User: A tyrosine on a loop of ribosome-recycling factor from the Parcubacteria group sits against my 70-residue minibinder. What surrounds it?

Target sequence: MQDVIKEAKKSFVGIVAWFREEVSSLRTGRATPALVEDLEVESYGSKMPLKHVASISTPDARTIVIQPWDKSVLEGIAKAIENSSLSLQPIADQDVIRIALPQLTEERRKGLVKILNEKAEDARVRSRREREEALKTLERLEKEHTINEDEKFRGKAELQKEMDVFNAALDEARKKKETEIEEI

Starting binder: SDADEADEREIRRLFRLFSRIERRVLQFAEQGRISEDEAAEIIEGHLEGFVASVRRVRRRQRRRRAAAAQ

The two are predicted to dock like this:
């Protein structure tokens, strides 16, 4: 009986982990240094990656700020960004370069939330299937006299407790990602 | 020659650029804005770039002198 509950819990934990990984791969277009840090910038008559000629920061989800180590490389950095395939518009502001990433359209935001909710429903379907399999196993063990009726009743109660833990964890992860999408 | 003078101005300009960048990068590391390892990596890259530039100028000067001797 403890093996049935252990296996069900392992399955529920695995489903939550799967969901967290699936939603982490949703492409939101958030500002990160990785978007530009490897762009090649001319220095010393050769090319160097942007991260070596400037400090790169992301003060918010839609803004990249590039502070050159020396003001003489500022124009070269701006040209590297303009000539890149990234379709970004660098704006020189004092001694820094700012890049404003496009805001998510309402249509794209709704699409991402829809995909998020579909993946959450997939997780819930899988958890219900795992619960059904665990219940079948408990019933079989009672019919075989491996467990008595009291043990089956306690197993069902423990299974429900693990299902409640799963549902809470899934809903927390879904709500957290939805909030992140709405802030982009 | 005019070409040799231009080469010397280029090398001096690049050395001044390296010096400014080194000072700024070390300043950021002192302030904790970048790590000492990051600062060393950046400075090493710029030093390598400067040395490569000096070597390129020296090769160009040798080619000019060899062509003039023919």
């Amino acid at each position: 009986m403890q093996d049935v509950i252990k296996e069900a819990k392992k399955s529920f934990v695995g489903i939550v982990a799967w969901f967290r990984e699936e939603v982490s791969s949703l492409r939101t277009g958030r500002a990160t240094p990785a978007l530009v840090e490897d762009l090649e910038v001319e220095s010393y008559g050769s090319k160097m990656p942007l991260k070596h000629v400037a400090s790169i920061s992301t003060p918010d989800a839609r803004t990249i700020v590039i502070q050159p180590w020396d003001k003489s490389v500022l124009e070269g950095i701006a040209k590297a960004i303009e000539n890149s395939s990234l379709s970004l518009q660098p704006i020189a502001d004092q001694d820094v370069i700012r890049i404003a990433l496009p805001q998510l359209t309402e249509e794209r935001r709704k699409g991402l939330v829809k995909i998020l909710n579909e993946k959450a429903e997939d997780a819930r379907v899988r958890s219900r299937r795992e619960r059904e399999e665990a219940l079948k196993t408990l019933e079989r063990l009672e019919k075989e006299h491996t467990i008595n009726e009291d043990e089956k009743f306690r197993g069902k109660a423990e299974l429900q407790k693990e299902m409640d833990v799963f549902n809470a964890a899934l809903d927390e992860a879904r709500k957290k990602k939805e909030t992140e999408i709405e802030e982009i | 020659s005019d070409a040799d003078e231009a080469d010397e101005r280029e090398i001096r300009r690049l050395f001044r650029l390296f010096s400014r960048i080194e000072r700024r990068v070390l300043q950021f590391a002192e302030q904790g804005r970048i790590s000492e390892d990051e600062a060393a990596e950046i400075i090493e890259g710029h030093l390598e770039g400067f040395v490569a530039s000096v070597r390129r100028v020296r090769r160009r000067q040798r080619r000019r002198r060899a062509a003039a001797a023919q």

Advisor: That is the target's Y44, which meets both binder helix 1 and helix 2. The site also includes the target's W69 and D70 on another loop, along with M48 and H52. All structures here are modeled, so every effect on binding is a prediction, not a measurement.

User: The first trial is R20V, in binder helix 1. What happens?

Advisor: The predicted effect is strongly negative. R20 forms a salt bridge with the target's D70, and with valine no reliable complex emerges. A short, uncharged side chain cannot make that pairing, which likely explains the loss.

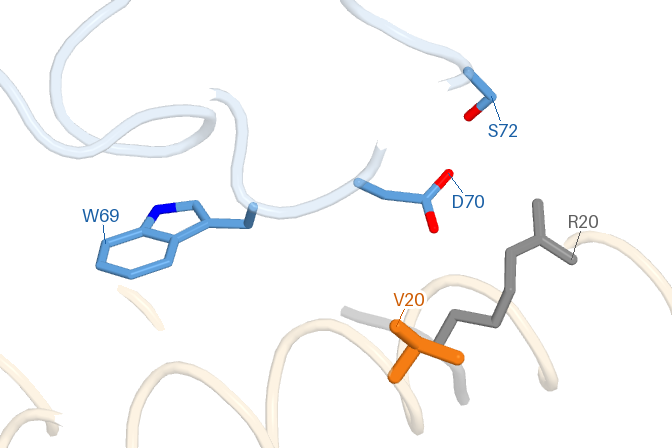
R20V near target W69, D70 and S72, with the old side chain gray, the new one orange and target residues blue. Dashes in these pictures mark polar contacts in a single prediction; the text follows the consensus of the predictions, so the two can differ.

User: What about E41F, in helix 2?

Advisor: It comes out far behind in the prediction. E41 only grazes the target's H52, yet phenylalanine leaves the binder without a dependable placement. So faint a contact does not explain the size of the drop.

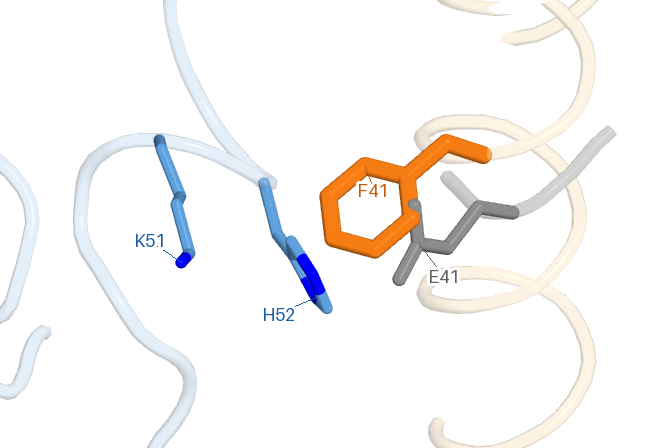
E41F beside target K51 and H52.

User: And R24M, in helix 1?

Advisor: This variant is predicted to bind more weakly. R24 lies against the target's W69, whereas the methionine version finds no convincing fit. A positive charge may be useful beside that aromatic ring.

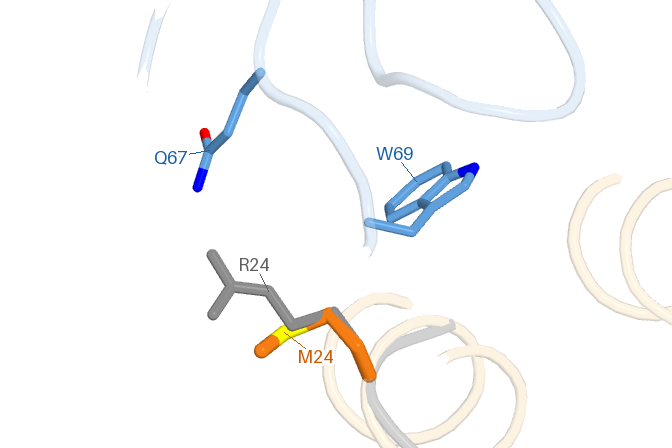
R24M with target Q67 and W69.

User: How does G49A do, in helix 2?

Advisor: The predicted effect is positive, so it becomes the reference, the design to beat. Glycine scarcely reaches the target's Y44, while alanine rests against it. The methyl group probably fills a small gap and may steady the helix. Elsewhere, binder R20 loses its packing against target D70.

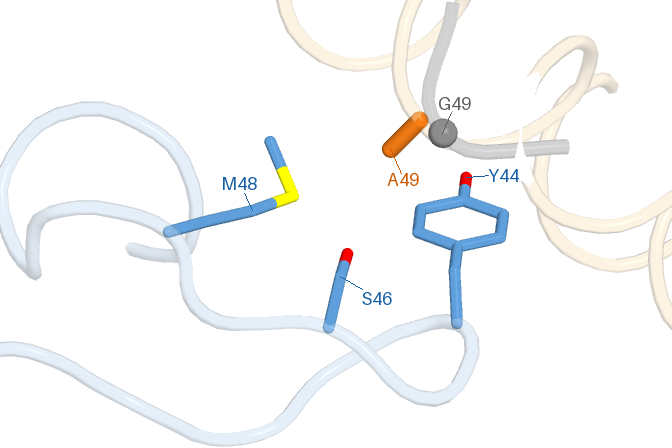
G49A alongside target Y44, S46 and M48.

User: What does L14M do in helix 1?

Advisor: The prediction is essentially unchanged, so leucine stays. Both hydrophobic side chains touch the target's Y44. Binder R20 regains its packing against D70 and A49 reaches the target's M48, without a net benefit.

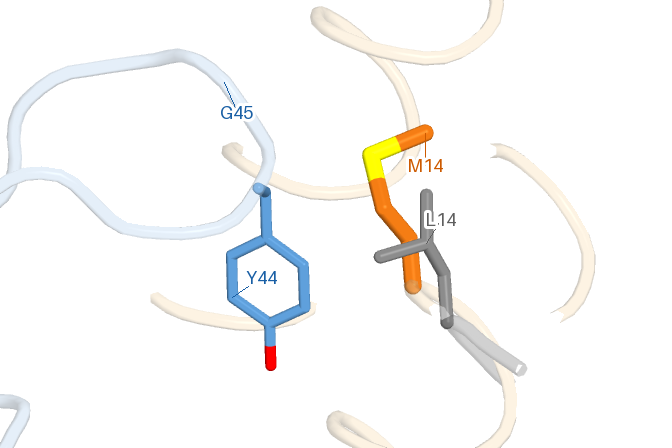
L14M next to target Y44 and G45.

User: What about L17Y/R24K, both in helix 1?

Advisor: The pair comes out ahead in the prediction, and both replacements join the reference. Y17 keeps leucine's contacts with target Y44 and D70, reaches V73 and hydrogen-bonds to S43. K24 stays against W69 and preserves the positive charge. Binder R20 and I34 gain packing against D70 and W69 respectively, while S53 loses its hydrogen bond to the Y44 backbone. Tyrosine's reach and hydroxyl are a plausible explanation, but neither replacement is tested alone.

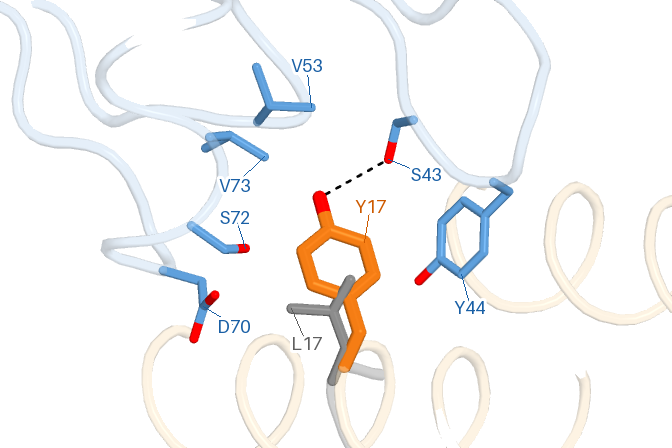
L17Y among target S43, Y44, V53, D70, S72 and V73.

User: How does F28Y fare, further along helix 1?

Advisor: It is predicted to bind more weakly. Tyrosine keeps phenylalanine's contact with the target's W69, touches S55 and hydrogen-bonds to Q67. However, binder F18 and H46 lose their hold on Y44, although R13 now meets it. Those losses may outweigh the new bond.

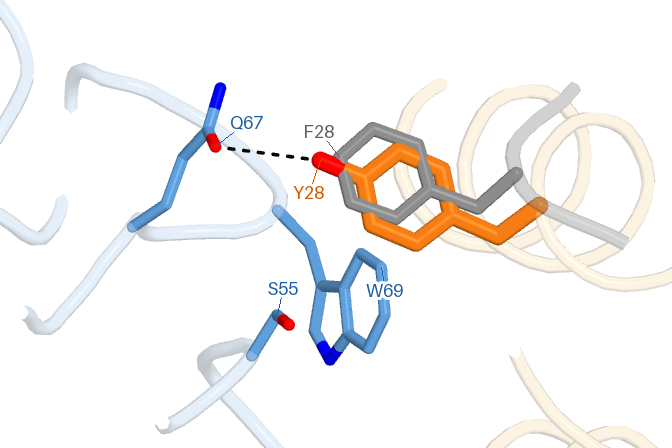
F28Y with target S55, Q67 and W69.

User: And A49K, in helix 2?

Advisor: Here the predicted effect is negative, so alanine remains. Lysine still meets the target's Y44 and extends to M48, but binder F18 loses contact with Y44. A long, charged side chain may suit this spot less well than a methyl group.

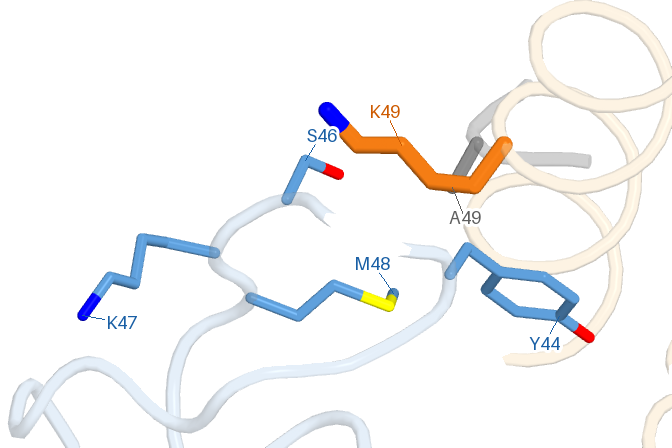
A49K near target Y44, S46, K47 and M48.

User: What comes of I42R, in the same helix?

Advisor: It falls far behind in the prediction. I42 nestles against the target's H52 and W69, and arginine yields no trustworthy complex. The rings seem to favor a compact hydrophobic partner over a long, charged one.

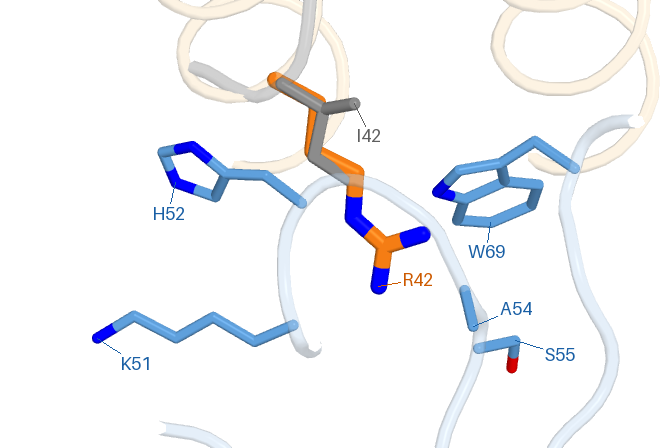
I42R laid onto the earlier design's pose, with target K51, H52, A54, S55 and W69.

User: What about F18I/F28T, in helix 1?

Advisor: Together they are predicted to bind more weakly. I18 lacks F18's steady contact with the target's Y44, while T28 still touches W69. Binder H46 and A49 also come away from Y44. Removing the aromatic rings may loosen the interface, though the blame cannot be assigned to either replacement.

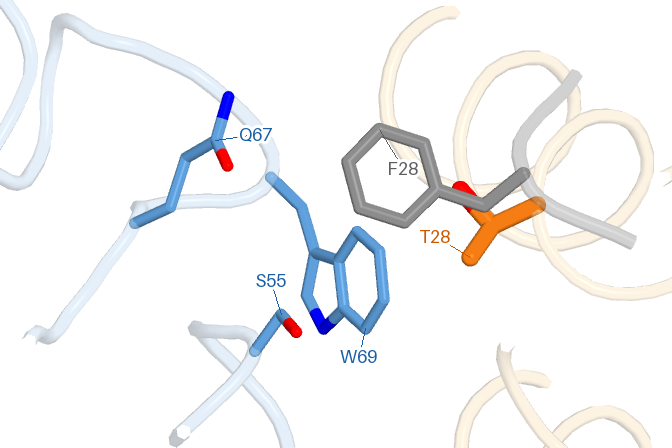
F28T beside target S55, Q67 and W69.

User: And R20E, in helix 1?

Advisor: The predicted effect is large and negative. The salt bridge to the target's D70 gives way to an acid facing an acid, and no reliable binding pose is found. Together with R20V, this suggests that the positive charge matters.

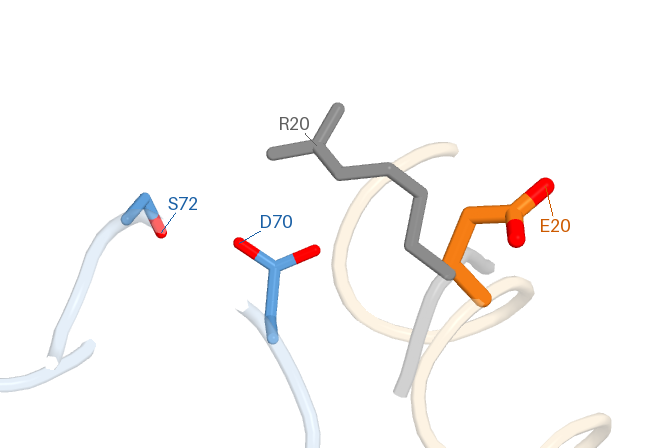
R20E with target D70 and S72.

User: How does H46Y do, in helix 2?

Advisor: It is predicted to bind much more weakly. H46 touches the target's Y44 and M48 and hydrogen-bonds to Y44 and the H52 backbone. With tyrosine, the binder's placement becomes uncertain, probably because the larger ring cannot reproduce that geometry.

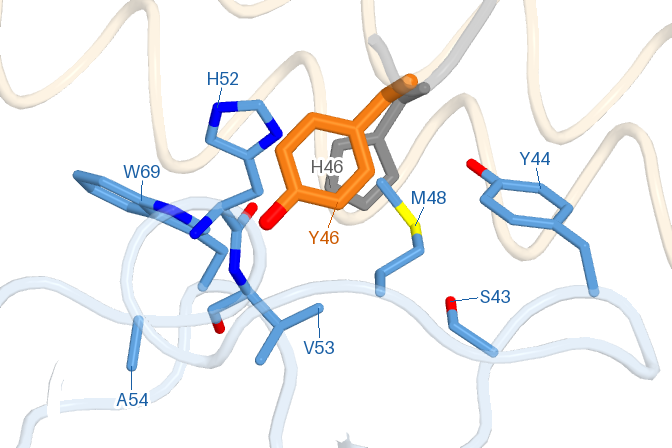
H46Y laid onto the earlier design's pose, with target S43, Y44, M48, H52, V53, A54 and W69.

User: What does I21V do, in helix 1?

Advisor: It is predicted to bind more tightly and becomes the reference. Isoleucine touches the target's W69 and D70, while valine keeps only W69. Withdrawing a nonpolar group from beside the aspartate might help, but the contacts alone do not establish why.

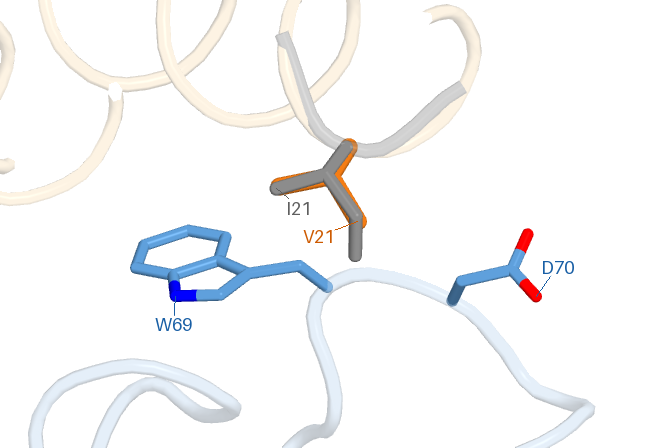
I21V next to target W69 and D70.

User: What about F28Y/F50Y, one in each helix?

Advisor: The pair comes out about level in the prediction and is not carried forward. Y28 keeps the target's W69 and trades contact with S55 for a hydrogen bond to Q67. Y50 lies against Y44, as F50 does. Since both the reference and the accompanying replacement differ from the earlier F28Y trial, the milder outcome cannot be credited to F50Y.

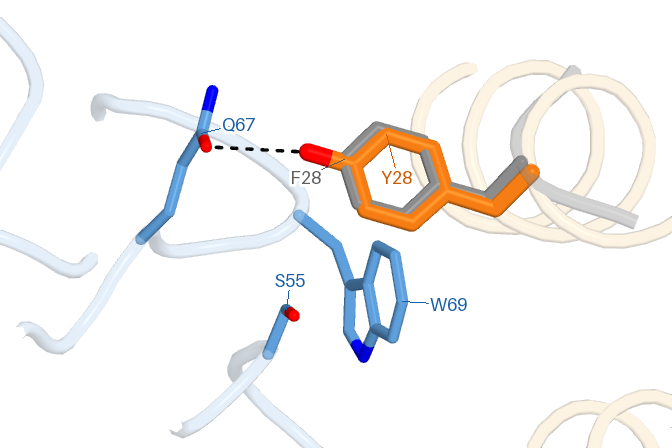
F28Y alongside target S55, Q67 and W69.

User: And L14M in helix 1 of this reference?

Advisor: The predicted effect is again neutral, and leucine stays. Either side chain rests against the target's Y44, suggesting that they serve as similar hydrophobic cover.

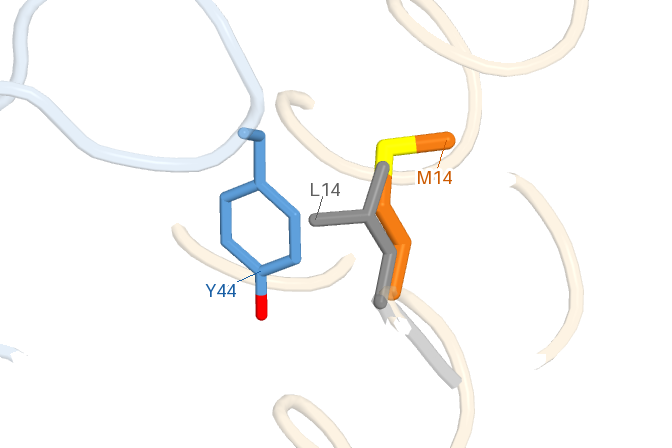
L14M beside target Y44.

User: Which design is best overall?

Advisor: The one carrying L17Y/I21V/R24K/G49A. It comes out far ahead of the start in the prediction, with a confidently modeled interface.

Final binder: SDADEADEREIRRLFRYFSRVERKVLQFAEQGRISEDEAAEIIEGHLEAFVASVRRVRRRQRRRRAAAAQ

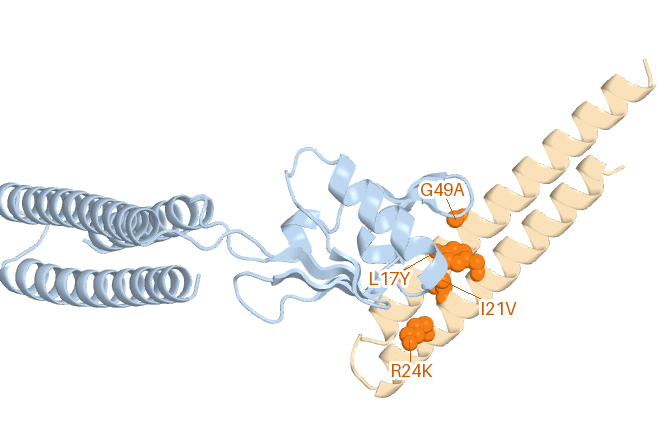
The whole final complex, with the target pale blue, the binder pale orange and side chains that differ from the start as orange spheres.

User: So what does this target want from a binder?

Advisor: The predictions favor enclosing the target's Y44 with hydrophobic side chains: leucine or methionine at binder position 14, aromatic rings at 18 and 50, and a small alanine at 49. Binder H46 and R56 add hydrogen bonds to Y44, and Y17 spans from there to D70 while bonding to S43.

Around the target's W69, they favor compact hydrophobic residues at binder positions 21, 25 and 42, phenylalanine at 28 and a positive side chain at 24. The target's D70 calls for arginine at binder position 20.

They argue against removing or reversing that charge, putting long charged side chains at 42 or 49, replacing H46 with tyrosine, or placing phenylalanine at 41. An added hydrogen bond, as with Y28, does not by itself bring tighter predicted binding.